User: The target is isoleucine--tRNA ligase from Nitrolancea hollandica, possibly only one domain of it.
Target sequence: MLVEIKSRPGYSVAEDRDFIVALDLTITPELHLEGLARDFVRGVQDARKNAGLKIEDTITTVYQVTGEAAEAIERFSEYIKAETLSVDLRPGTPGDGMHVEQVKVGKYPVAIGIQVTGKPKETD
Starting binder, an antibody Fv with heavy chain (H:) and light chain (L:), each numbered straight along the chain as shown: VH: EVKLEESGGGLVQPGGSMKLSCVASGFDFSLFTINWVRQSPEKGLEWVAEIMTLTPNSVTYYAESVKGRFTISSDKSKRSVYLQMNNLRAEDTGIYFCSLFDDYFVYWGQGTLVTVSS VL: QAVVTQESALTTSPGETVTLTCRSSTGAVTYGNYPNWVQEKPDHLFTGLIGGTSNRNPGVPARFSGSLIGDKAALTITGAQTDDEAIYFCALYYGDRYVFGGGTKLTVL

Predicted structure:
Amino acid sequence: MLVEIKSRPGYSVAEDRDFIVALDLTITPELHLEGLARDFVRGVQDARKNAGLKIEDTITTVYQVTGEAAEAIERFSEYIKAETLSVDLRPGTPGDGMHVEQVKVGKYPVAIGIQVTGKPKETD
Amino acid sequence: EVKLEESGGGLVQPGGSMKLSCVASGFDFSLFTINWVRQSPEKGLEWVAEIMTLTPNSVTYYAESVKGRFTISSDKSKRSVYLQMNNLRAEDTGIYFCSLFDDYFVYWGQGTLVTVSS
Amino acid sequence: QAVVTQESALTTSPGETVTLTCRSSTGAVTYGNYPNWVQEKPDHLFTGLIGGTSNRNPGVPARFSGSLIGDKAALTITGAQTDDEAIYFCALYYGDRYVFGGGTKLTVL
């Protein structure tokens, strides 16, 4: 795999444009946003650990953020939910009773609040 | 329309203190990122400090040259951001701008002059 | 310690395309450096042009565009006008701080 310093749709700095595109490791706008989503997932996973949650616990996740970090979380929301076991993932101010941490997503600090969801009790 | 208006500049002696204010309007002030940037003939443009609002506490960053001497803060009810400058030095002389640095928007105020001189 | 480098001066003519560049001493400029471009005109009048590599501010003419070219951030003026004569600064983000370049003086003759 060839590492390439720059790539944009419609731009090329090499004579073998088609070849470079096929081997290009250049971060595109979409790959950049995906990277931000992975940063957020890592932050929530760390918050789960710091809050002492079990691996199988499901959570409600509330986040406060601006800029492209908000776009990344929204666009990749299904991925984030799956990777963090968030049954609910929504913007807002983390509320009382949540475990609250700050994480960094790109240049943006993001406040997150997580709370273990209640399981329905088995009933007769 | 976004507007940023700085105030509080003036003449101050080395070792003195000064507080700058930035009043903001024309955007949603519930979450914001405001920077202080200064301009001097010797150093050109120099980023000074940043504040981002978050719950429970806002997040702040400082240039190494001002860390420990300058404090950035905000008051949402007054739509204002402040820069408290202590232990001022001659090299802090310059025009200070508050600026909104968003991924999608970059806005600058008119500037307020700070002169640190004996 | 990061240093951001811009051309000190460039000259163009009305109608021409000119590209200003912004290089980082730490390596290739990426979207994660959030390149910003600002125009300075006399009496310290600063107008924001581009944020986050390529996002044009509202009201900024379409002839201004931002991009990454090679290992640098770039501001391209397609069809330069005499009113574009100004000093142009870029700023790059480095995790907890911004660093400004020295500015490029653009002359339009």

Model: Everything said here about structure or binding comes from computational prediction; none of it has been measured.

User: The first candidate carries two heavy-chain replacements, L31I in CDR-H1 and M52W in CDR-H2. Is H:L31I/H:M52W likely to make the binder stickier toward the target?

Model: Yes, it is predicted to be stickier, so both replacements enter the baseline. The contacts don't fully explain why. H:L31 packs against the target's Q64 and T66, while H:I31 keeps only T66. H:M52 lies on Y108 and P109, while H:W52 is modelled on P109 alone. Nearby, H:T55 even loses its hydrogen bonds to Q64. Tryptophan's broad aromatic surface may suit proline, but that is an inference, and the two replacements aren't separated.

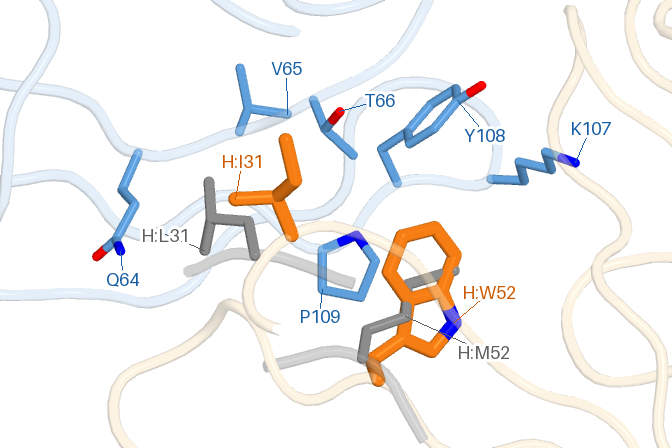
H:M52W and H:L31I, with the old side chains in gray, the new ones in orange and target residues including Q64, T66, Y108 and P109 in blue. The close-ups each come from a single predicted structure, whose polar contacts are dashed; only those that persist from model to model count as bonds in the text.

User: Next, a single replacement in CDR-H3. Would you be able to tell me whether H:D102G damages the interface?

Model: Yes, binding is predicted to suffer badly, and the baseline stays as it was. H:D102 makes only slight contact with the target's G67, K107 and Y108, so the size of the drop is surprising. The glycine variant can't be placed with confidence, which leaves no new contacts to compare. One plausible reason is that glycine has no side chain and makes the loop more flexible.

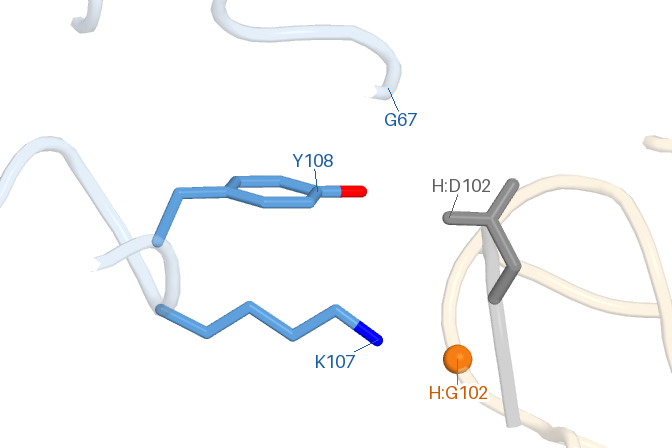
H:D102G laid onto the earlier design's pose, with the target's G67, K107 and Y108.

User: If H:I31L and H:D103H were made together, would you call the result a stronger or weaker binder?

Model: Weaker, by prediction, so neither is kept. At position 31, leucine packs on T66 just as isoleucine does. The larger change is in CDR-H3: the side chain of H:D103 hydrogen-bonds to the backbone of the target's E68 and also bonds to Y108, whereas H:H103 only packs against E68. The lost hydrogen bonds probably outweigh any relief from moving an aspartate away from the like-charged E68, though the pair was tested together.

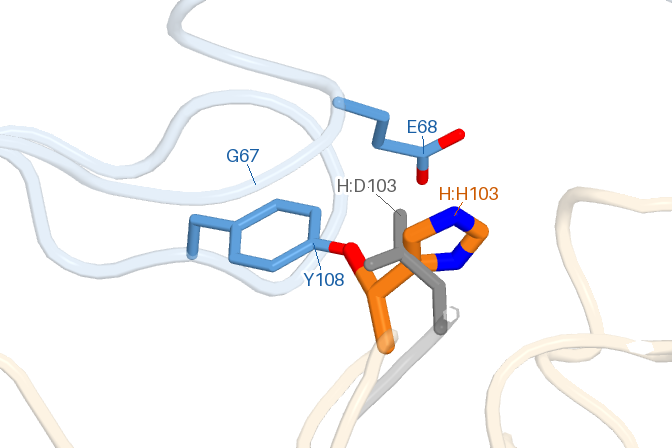
H:D103H beside the target's G67, E68 and Y108.

User: The next candidate spreads four replacements over three loops: H:I31E and H:T33A in CDR-H1, H:F101Y in CDR-H3 and L:Y94I in CDR-L3. Does this variant bind the target more tightly than the running best does?

Model: No, it is predicted to bind about as tightly, and the baseline is unchanged. H:E31 almost loses the T66 contact that H:I31 makes, and H:Y101 gives up a backbone hydrogen bond to the target's K107. H:33 and L:94 have no steady target contact in either version. Elsewhere, L:G95 loses its backbone bond to K104, but L:D96 gains a salt bridge to that lysine and H:Y61 packs on it. Gains and losses may roughly cancel.

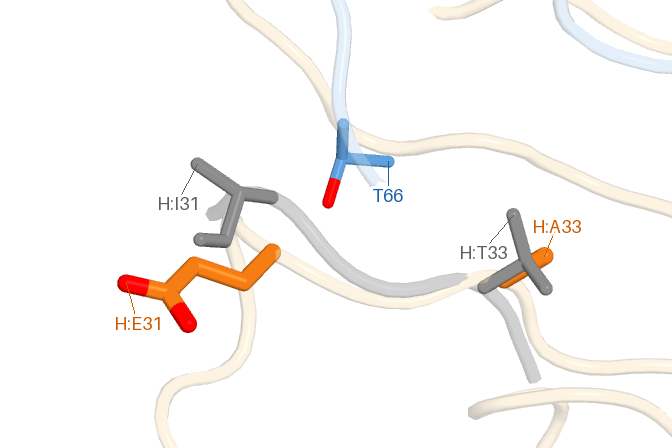
H:I31E and H:T33A near the target's T66.

User: Now H:T33G in CDR-H1 with H:T55P in CDR-H2. Does the pair strengthen how the binder holds onto the target?

Model: Yes, it is predicted to strengthen binding, and both replacements join the baseline. H:33 touches nothing on the target before or after. H:T55 only grazes Q102, whereas H:P55 packs on A111 and forms a backbone hydrogen bond to Q102. Its neighbors join in: H:P56 packs on Q102, H:N57 makes a backbone bond to it, and H:S30 makes one to Q64. Proline's rigidity may help hold this loop in place, although the glycine's share is unknown.

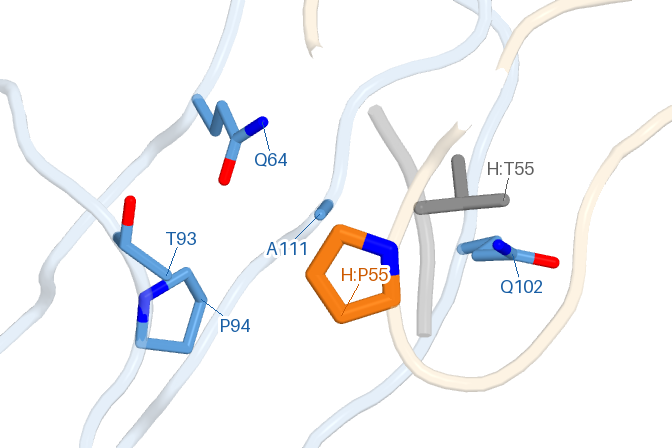
H:T55P with the old binder laid onto the new pose, near the target's Q64, P94, Q102 and A111.

User: What about H:P55I in CDR-H2 with L:T53N in CDR-L2? Is that likely to make the binder stickier?

Model: No, it is likely less sticky by prediction, and H:P55 and L:T53 stay. H:I55 keeps the backbone bond to Q102 but trades packing on A111 for packing on P94. L:53 has no steady contact either way. In CDR-H1, H:S30 loses its backbone bond to Q64 and H:I31 stops packing there, while H:D103 gains a salt bridge to K107. The flexible isoleucine may hold the loop less well than proline, but the test doesn't isolate it.

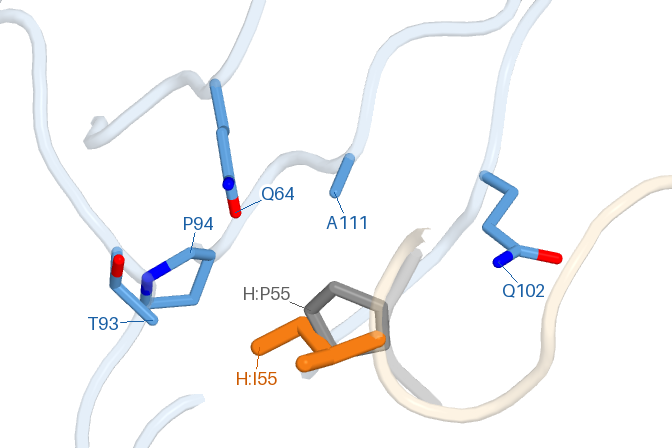
H:P55I near the target's Q64, P94, Q102 and A111.

User: Would you be able to tell me whether H:W52M/H:L54S, both in CDR-H2, damages the interface?

Model: Yes, binding is predicted to suffer, so the baseline keeps H:W52 and H:L54. H:M52 still packs on the target's Y108 and P109, as the tryptophan does. H:S54 gains hydrogen bonds to Q102 and keeps P109, but no longer packs on Q64. The backbone bonds from H:S30 to Q64 and from H:P55 to Q102 also go. New packing by H:Y104 on E68 and L:Y31 on I27 doesn't seem to make up for this. Less greasy surface is a likely cause, with the blame unassigned between the two.

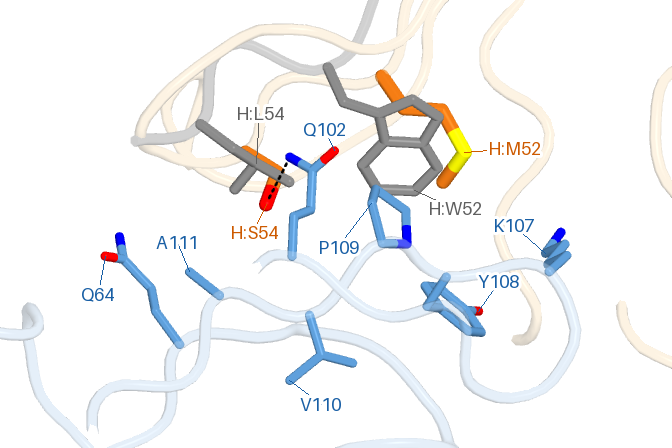
H:L54S and H:W52M, with target residues including Q64, Q102, Y108 and P109.

User: If H:I31V, L:Y31I in CDR-L1, L:T53A in CDR-L2 and L:G95D in CDR-L3 were made together, would you call the result stronger or weaker?

Model: Neither; it is predicted to be comparable to before, and the baseline stands. H:I31 packs on Q64, V65 and T66, while the smaller H:V31 reaches only T66. L:Y31 packs on P29 and H32, and L:I31 keeps H32. L:53 remains out of contact, and L:D95 preserves the backbone bond to K104. The likely reading is that these hydrophobic swaps are mild enough to be tolerated as a group.

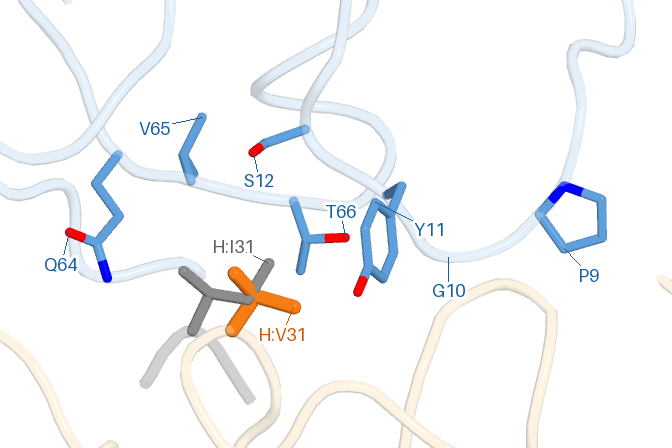
H:I31V, with target residues including Q64, V65 and T66.

User: Does the H:F32Y/H:W52M/H:P55I/H:F101Y variant, with changes in all three heavy-chain loops, bind more tightly than the running best does?

Model: No, it is predicted to bind far less tightly, and none of the four is adopted. In the baseline, H:F32 packs on T66, H:W52 on Y108 and P109, and H:P55 on A111, with backbone bonds from H:P55 to Q102 and H:F101 to K107. The variant's pose is too uncertain to show what replaces them. Four changes at contacting positions may simply be too many at once; no single culprit can be named.

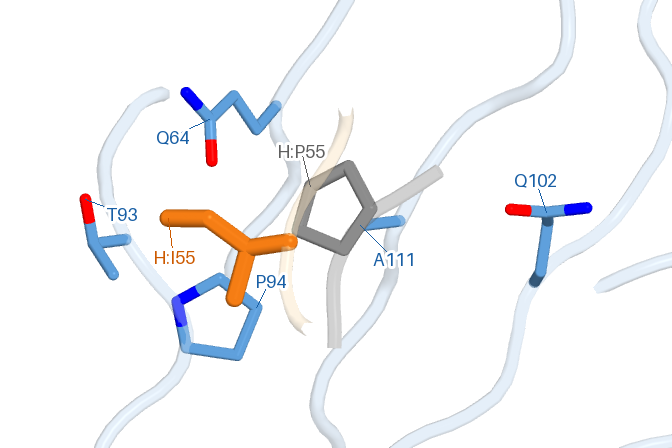
H:P55I near the target's Q64, P94, Q102 and A111.

User: Another four: H:I31L in CDR-H1, H:S58D in CDR-H2, and L:G95N and L:Y98W in CDR-L3. Does this set strengthen how the binder holds onto the target?

Model: Yes, stronger binding is predicted, and all four enter the baseline. H:L31 packs on the same Q64, V65 and T66 as isoleucine, H:D58 has no steady contact, and L:N95 keeps the backbone bond to K104. The clearest change is at L:98, where tyrosine's hydrogen bond to K107 gives way to tryptophan packing on that lysine. L:Y31 also gains I27, while L:Y34 loses Y108. The larger aromatic surface may help, but the credit belongs to the set.

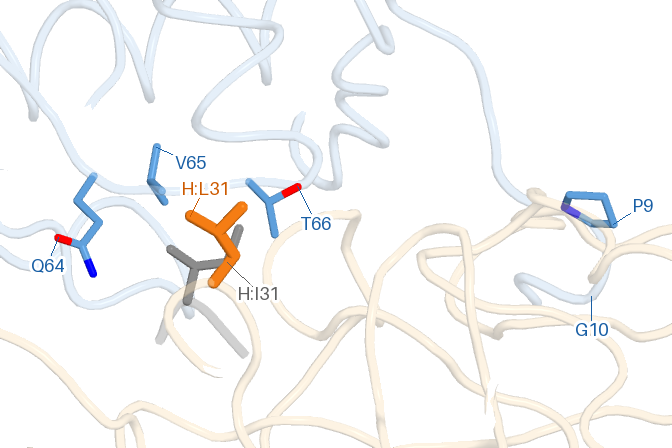
H:I31L, with target residues including Q64, V65 and T66.

User: Is H:S30T/H:W52M/L:Y31D/L:W98Y likely to make the binder stickier?

Model: No, it is likely much less sticky by prediction, so the baseline is untouched. The positions at stake are H:S30, with its backbone bond to Q64; H:W52, on Y108 and P109; L:Y31, on I27, T28, P29 and H32; and L:W98, on K107. The model settles on no reliable arrangement for the variant. Replacing a broad aromatic ring with a small charged aspartate at L:31 is a plausible contributor, but it can't be singled out.

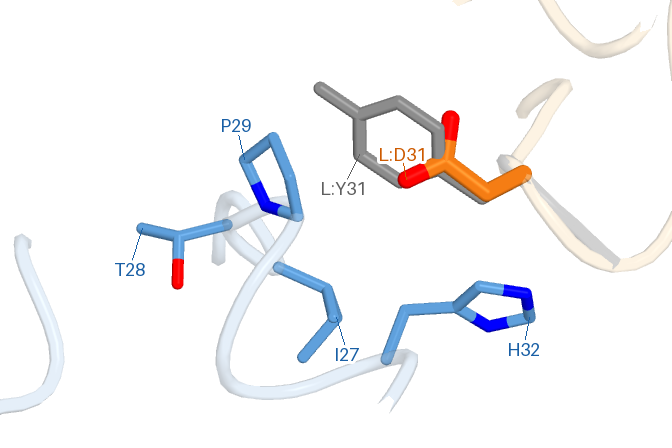
L:Y31D laid onto the earlier design's pose, with the target's I27, T28, P29 and H32.

User: Here is one replacement alone in CDR-H2. Would you be able to tell me whether H:L54S damages the interface?

Model: Yes, binding is predicted to suffer, and leucine stays. H:L54 packs on the target's Q64 and P109; H:S54 swaps both for a hydrogen bond to Q102. The backbone bond from H:S30 to Q64 disappears too. With nothing else altered, the loss traces to this residue: the small polar serine probably gives up more hydrophobic packing than its new bond repays.

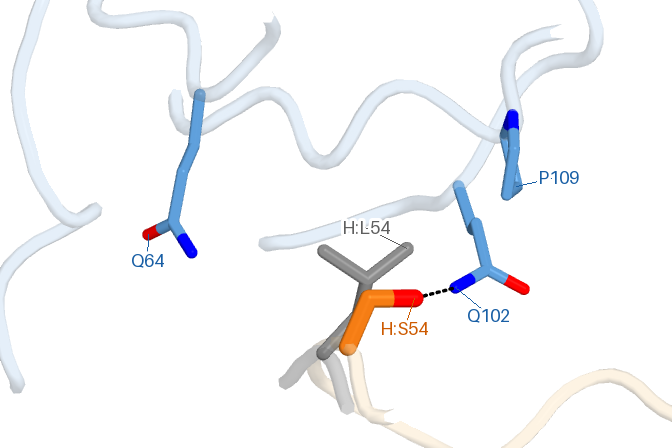
H:L54S near the target's Q64, Q102 and P109.

User: And a lone light-chain replacement in CDR-L2: if L:N55K were made, would the result be a stronger or weaker binder?

Model: Stronger, by prediction, and L:K55 joins the baseline. L:N55 has no steady target contact, whereas the lysine forms a salt bridge with the target's E71. Opposite charges offer a simple likely reason, and here the gain belongs to one replacement. CDR-H1 and CDR-H2 also resettle: H:S30 loses its backbone bond to Q64, but H:T53 gains one. H:L31 trades packing on V65 and T66 for a backbone bond to T66, where H:W52 now packs.

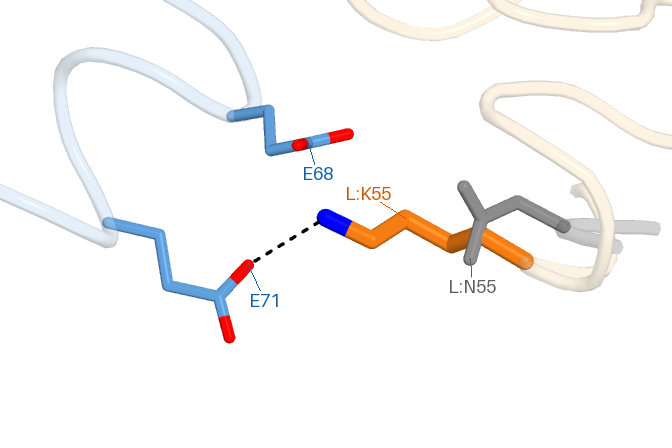
L:N55K near the target's E68 and E71.

User: Does the H:L54E/H:P55A/L:Y31R/L:Y34L variant, changing CDR-H2 and CDR-L1, bind more tightly than the running best does?

Model: No, far less tightly according to the prediction, and the baseline holds. H:L54 packs on Q64, P109, V110 and A111, and H:P55 on P94 and A111. L:Y31 covers I27, T28, P29 and H32, while L:Y34 packs on E68, K107 and Y108 and bonds to the backbone of K107. No trustworthy pose shows what the variant does instead. Putting charge at two mostly hydrophobic contacts probably hurts, though the four effects are entangled.

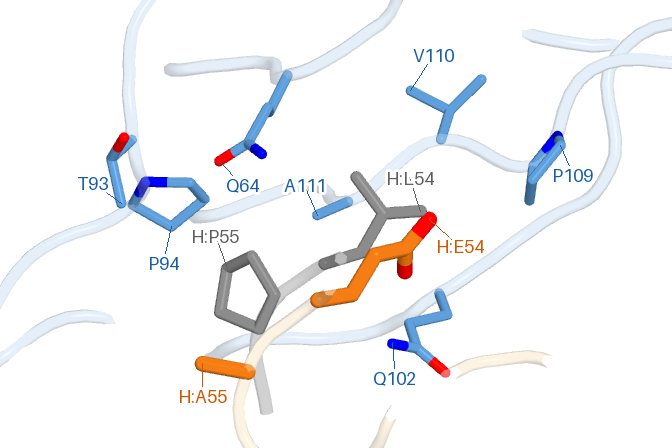
H:L54E and H:P55A laid onto the earlier design's pose, with target residues including Q64, P94, P109 and A111.

User: Does H:D102S in CDR-H3, paired with L:S54I in CDR-L2, strengthen how the binder holds onto the target?

Model: No, binding is predicted to stay roughly where it was, so neither is carried forward. H:S102 keeps the backbone hydrogen bond to Y108 that H:D102 makes. L:S54 has no steady contact, and L:I54 gains packing on P29 without a visible benefit. Serine, unlike the glycine tried earlier, still has a side chain, which may be why this position tolerates it; a hidden offset from L:I54 can't be excluded.

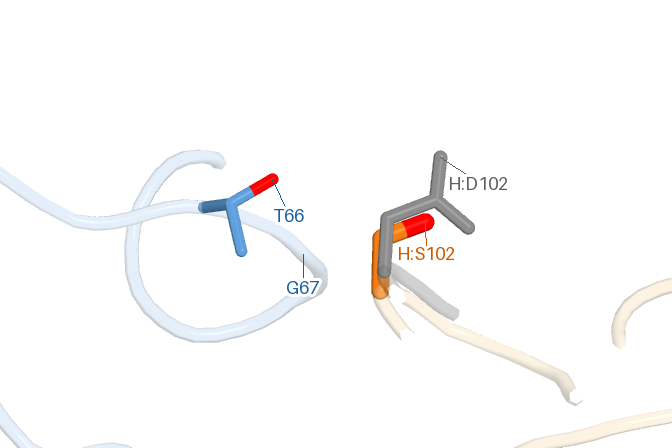
H:D102S near the target's T66 and G67.

User: Is L:Y31T/L:D96G, in CDR-L1 and CDR-L3, likely to make the binder stickier?

Model: No, likely less sticky by prediction, and the baseline remains. L:Y31 packs on I27, T28, P29 and H32; the smaller L:T31 keeps only H32, adding a hydrogen bond to it. L:96 barely meets K104 in either form, though glycine removes a negative charge near that lysine. The heavy chain shifts as well, with H:S30 regaining its bond to Q64 while H:T53 loses its own. Lost aromatic surface at L:31 is the likelier cause, but not a proven one.

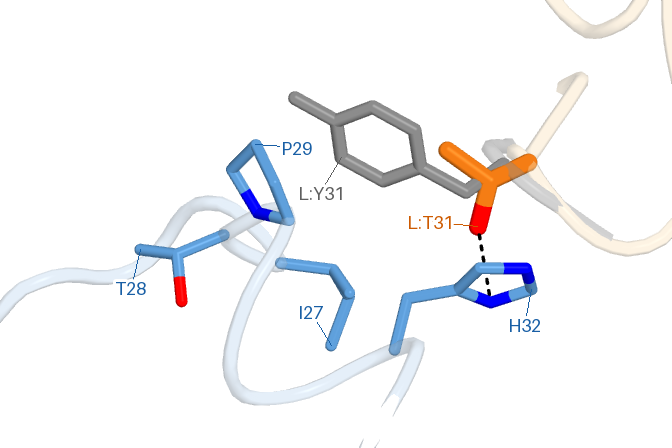
L:Y31T near the target's I27, T28, P29 and H32.

User: Which design comes out best overall?

Model: The one that gained L:N55K. It is predicted to bind far better than the start, and differs from it by H:T33G, H:M52W, H:T55P, H:S58D, L:N55K, L:G95N and L:Y98W; H:31 is leucine again.
Best design: VH: EVKLEESGGGLVQPGGSMKLSCVASGFDFSLFGINWVRQSPEKGLEWVAEIWTLPPNDVTYYAESVKGRFTISSDKSKRSVYLQMNNLRAEDTGIYFCSLFDDYFVYWGQGTLVTVSS VL: QAVVTQESALTTSPGETVTLTCRSSTGAVTYGNYPNWVQEKPDHLFTGLIGGTSKRNPGVPARFSGSLIGDKAALTITGAQTDDEAIYFCALYYNDRWVFGGGTKLTVL

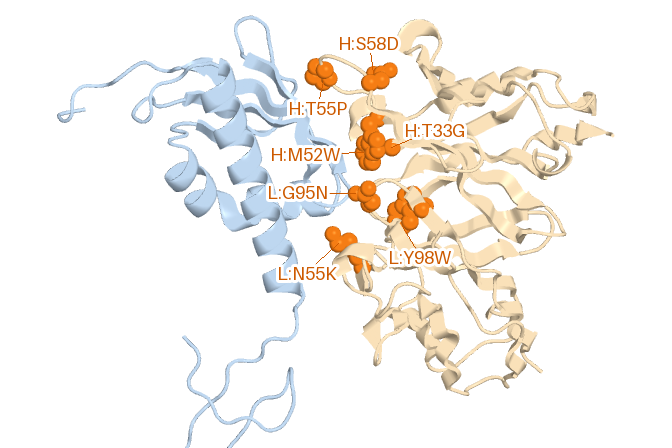
The whole final complex, target in pale blue and binder in pale orange, with side chains that differ from the start as orange spheres.

User: So what does this target want from a binder?

Model: The predictions favor a hydrophobic CDR-H2 against the target's Q64, P94 and P109 to A111. Leucine at H:54 is the best-supported choice there, since serine alone weakens the design. Tryptophan at H:52 and proline at H:55 appear in the better designs, and every candidate that removes either does worse, but always alongside other changes.

On the light chain, L:31 should offer hydrophobic surface to P29 and H32. Tyrosine is the safe choice, isoleucine is tolerated in one mixed set, and threonine, aspartate and arginine appear only in weaker candidates. Tryptophan at L:98 looks useful over K107, again without isolation. A lysine at L:55, facing E71, is the clearest single gain.

In CDR-H3, keep the aspartate at H:103 for its hydrogen bonds to Y108 and the backbone of E68, although histidine was tried only with another change. Avoid glycine at H:102; serine seems acceptable. H:31 is forgiving: leucine, isoleucine, valine and even glutamate appear in candidates that hold level or improve. Above all, be wary of trading packing for polarity in CDR-H2, or of changing several contact residues at once.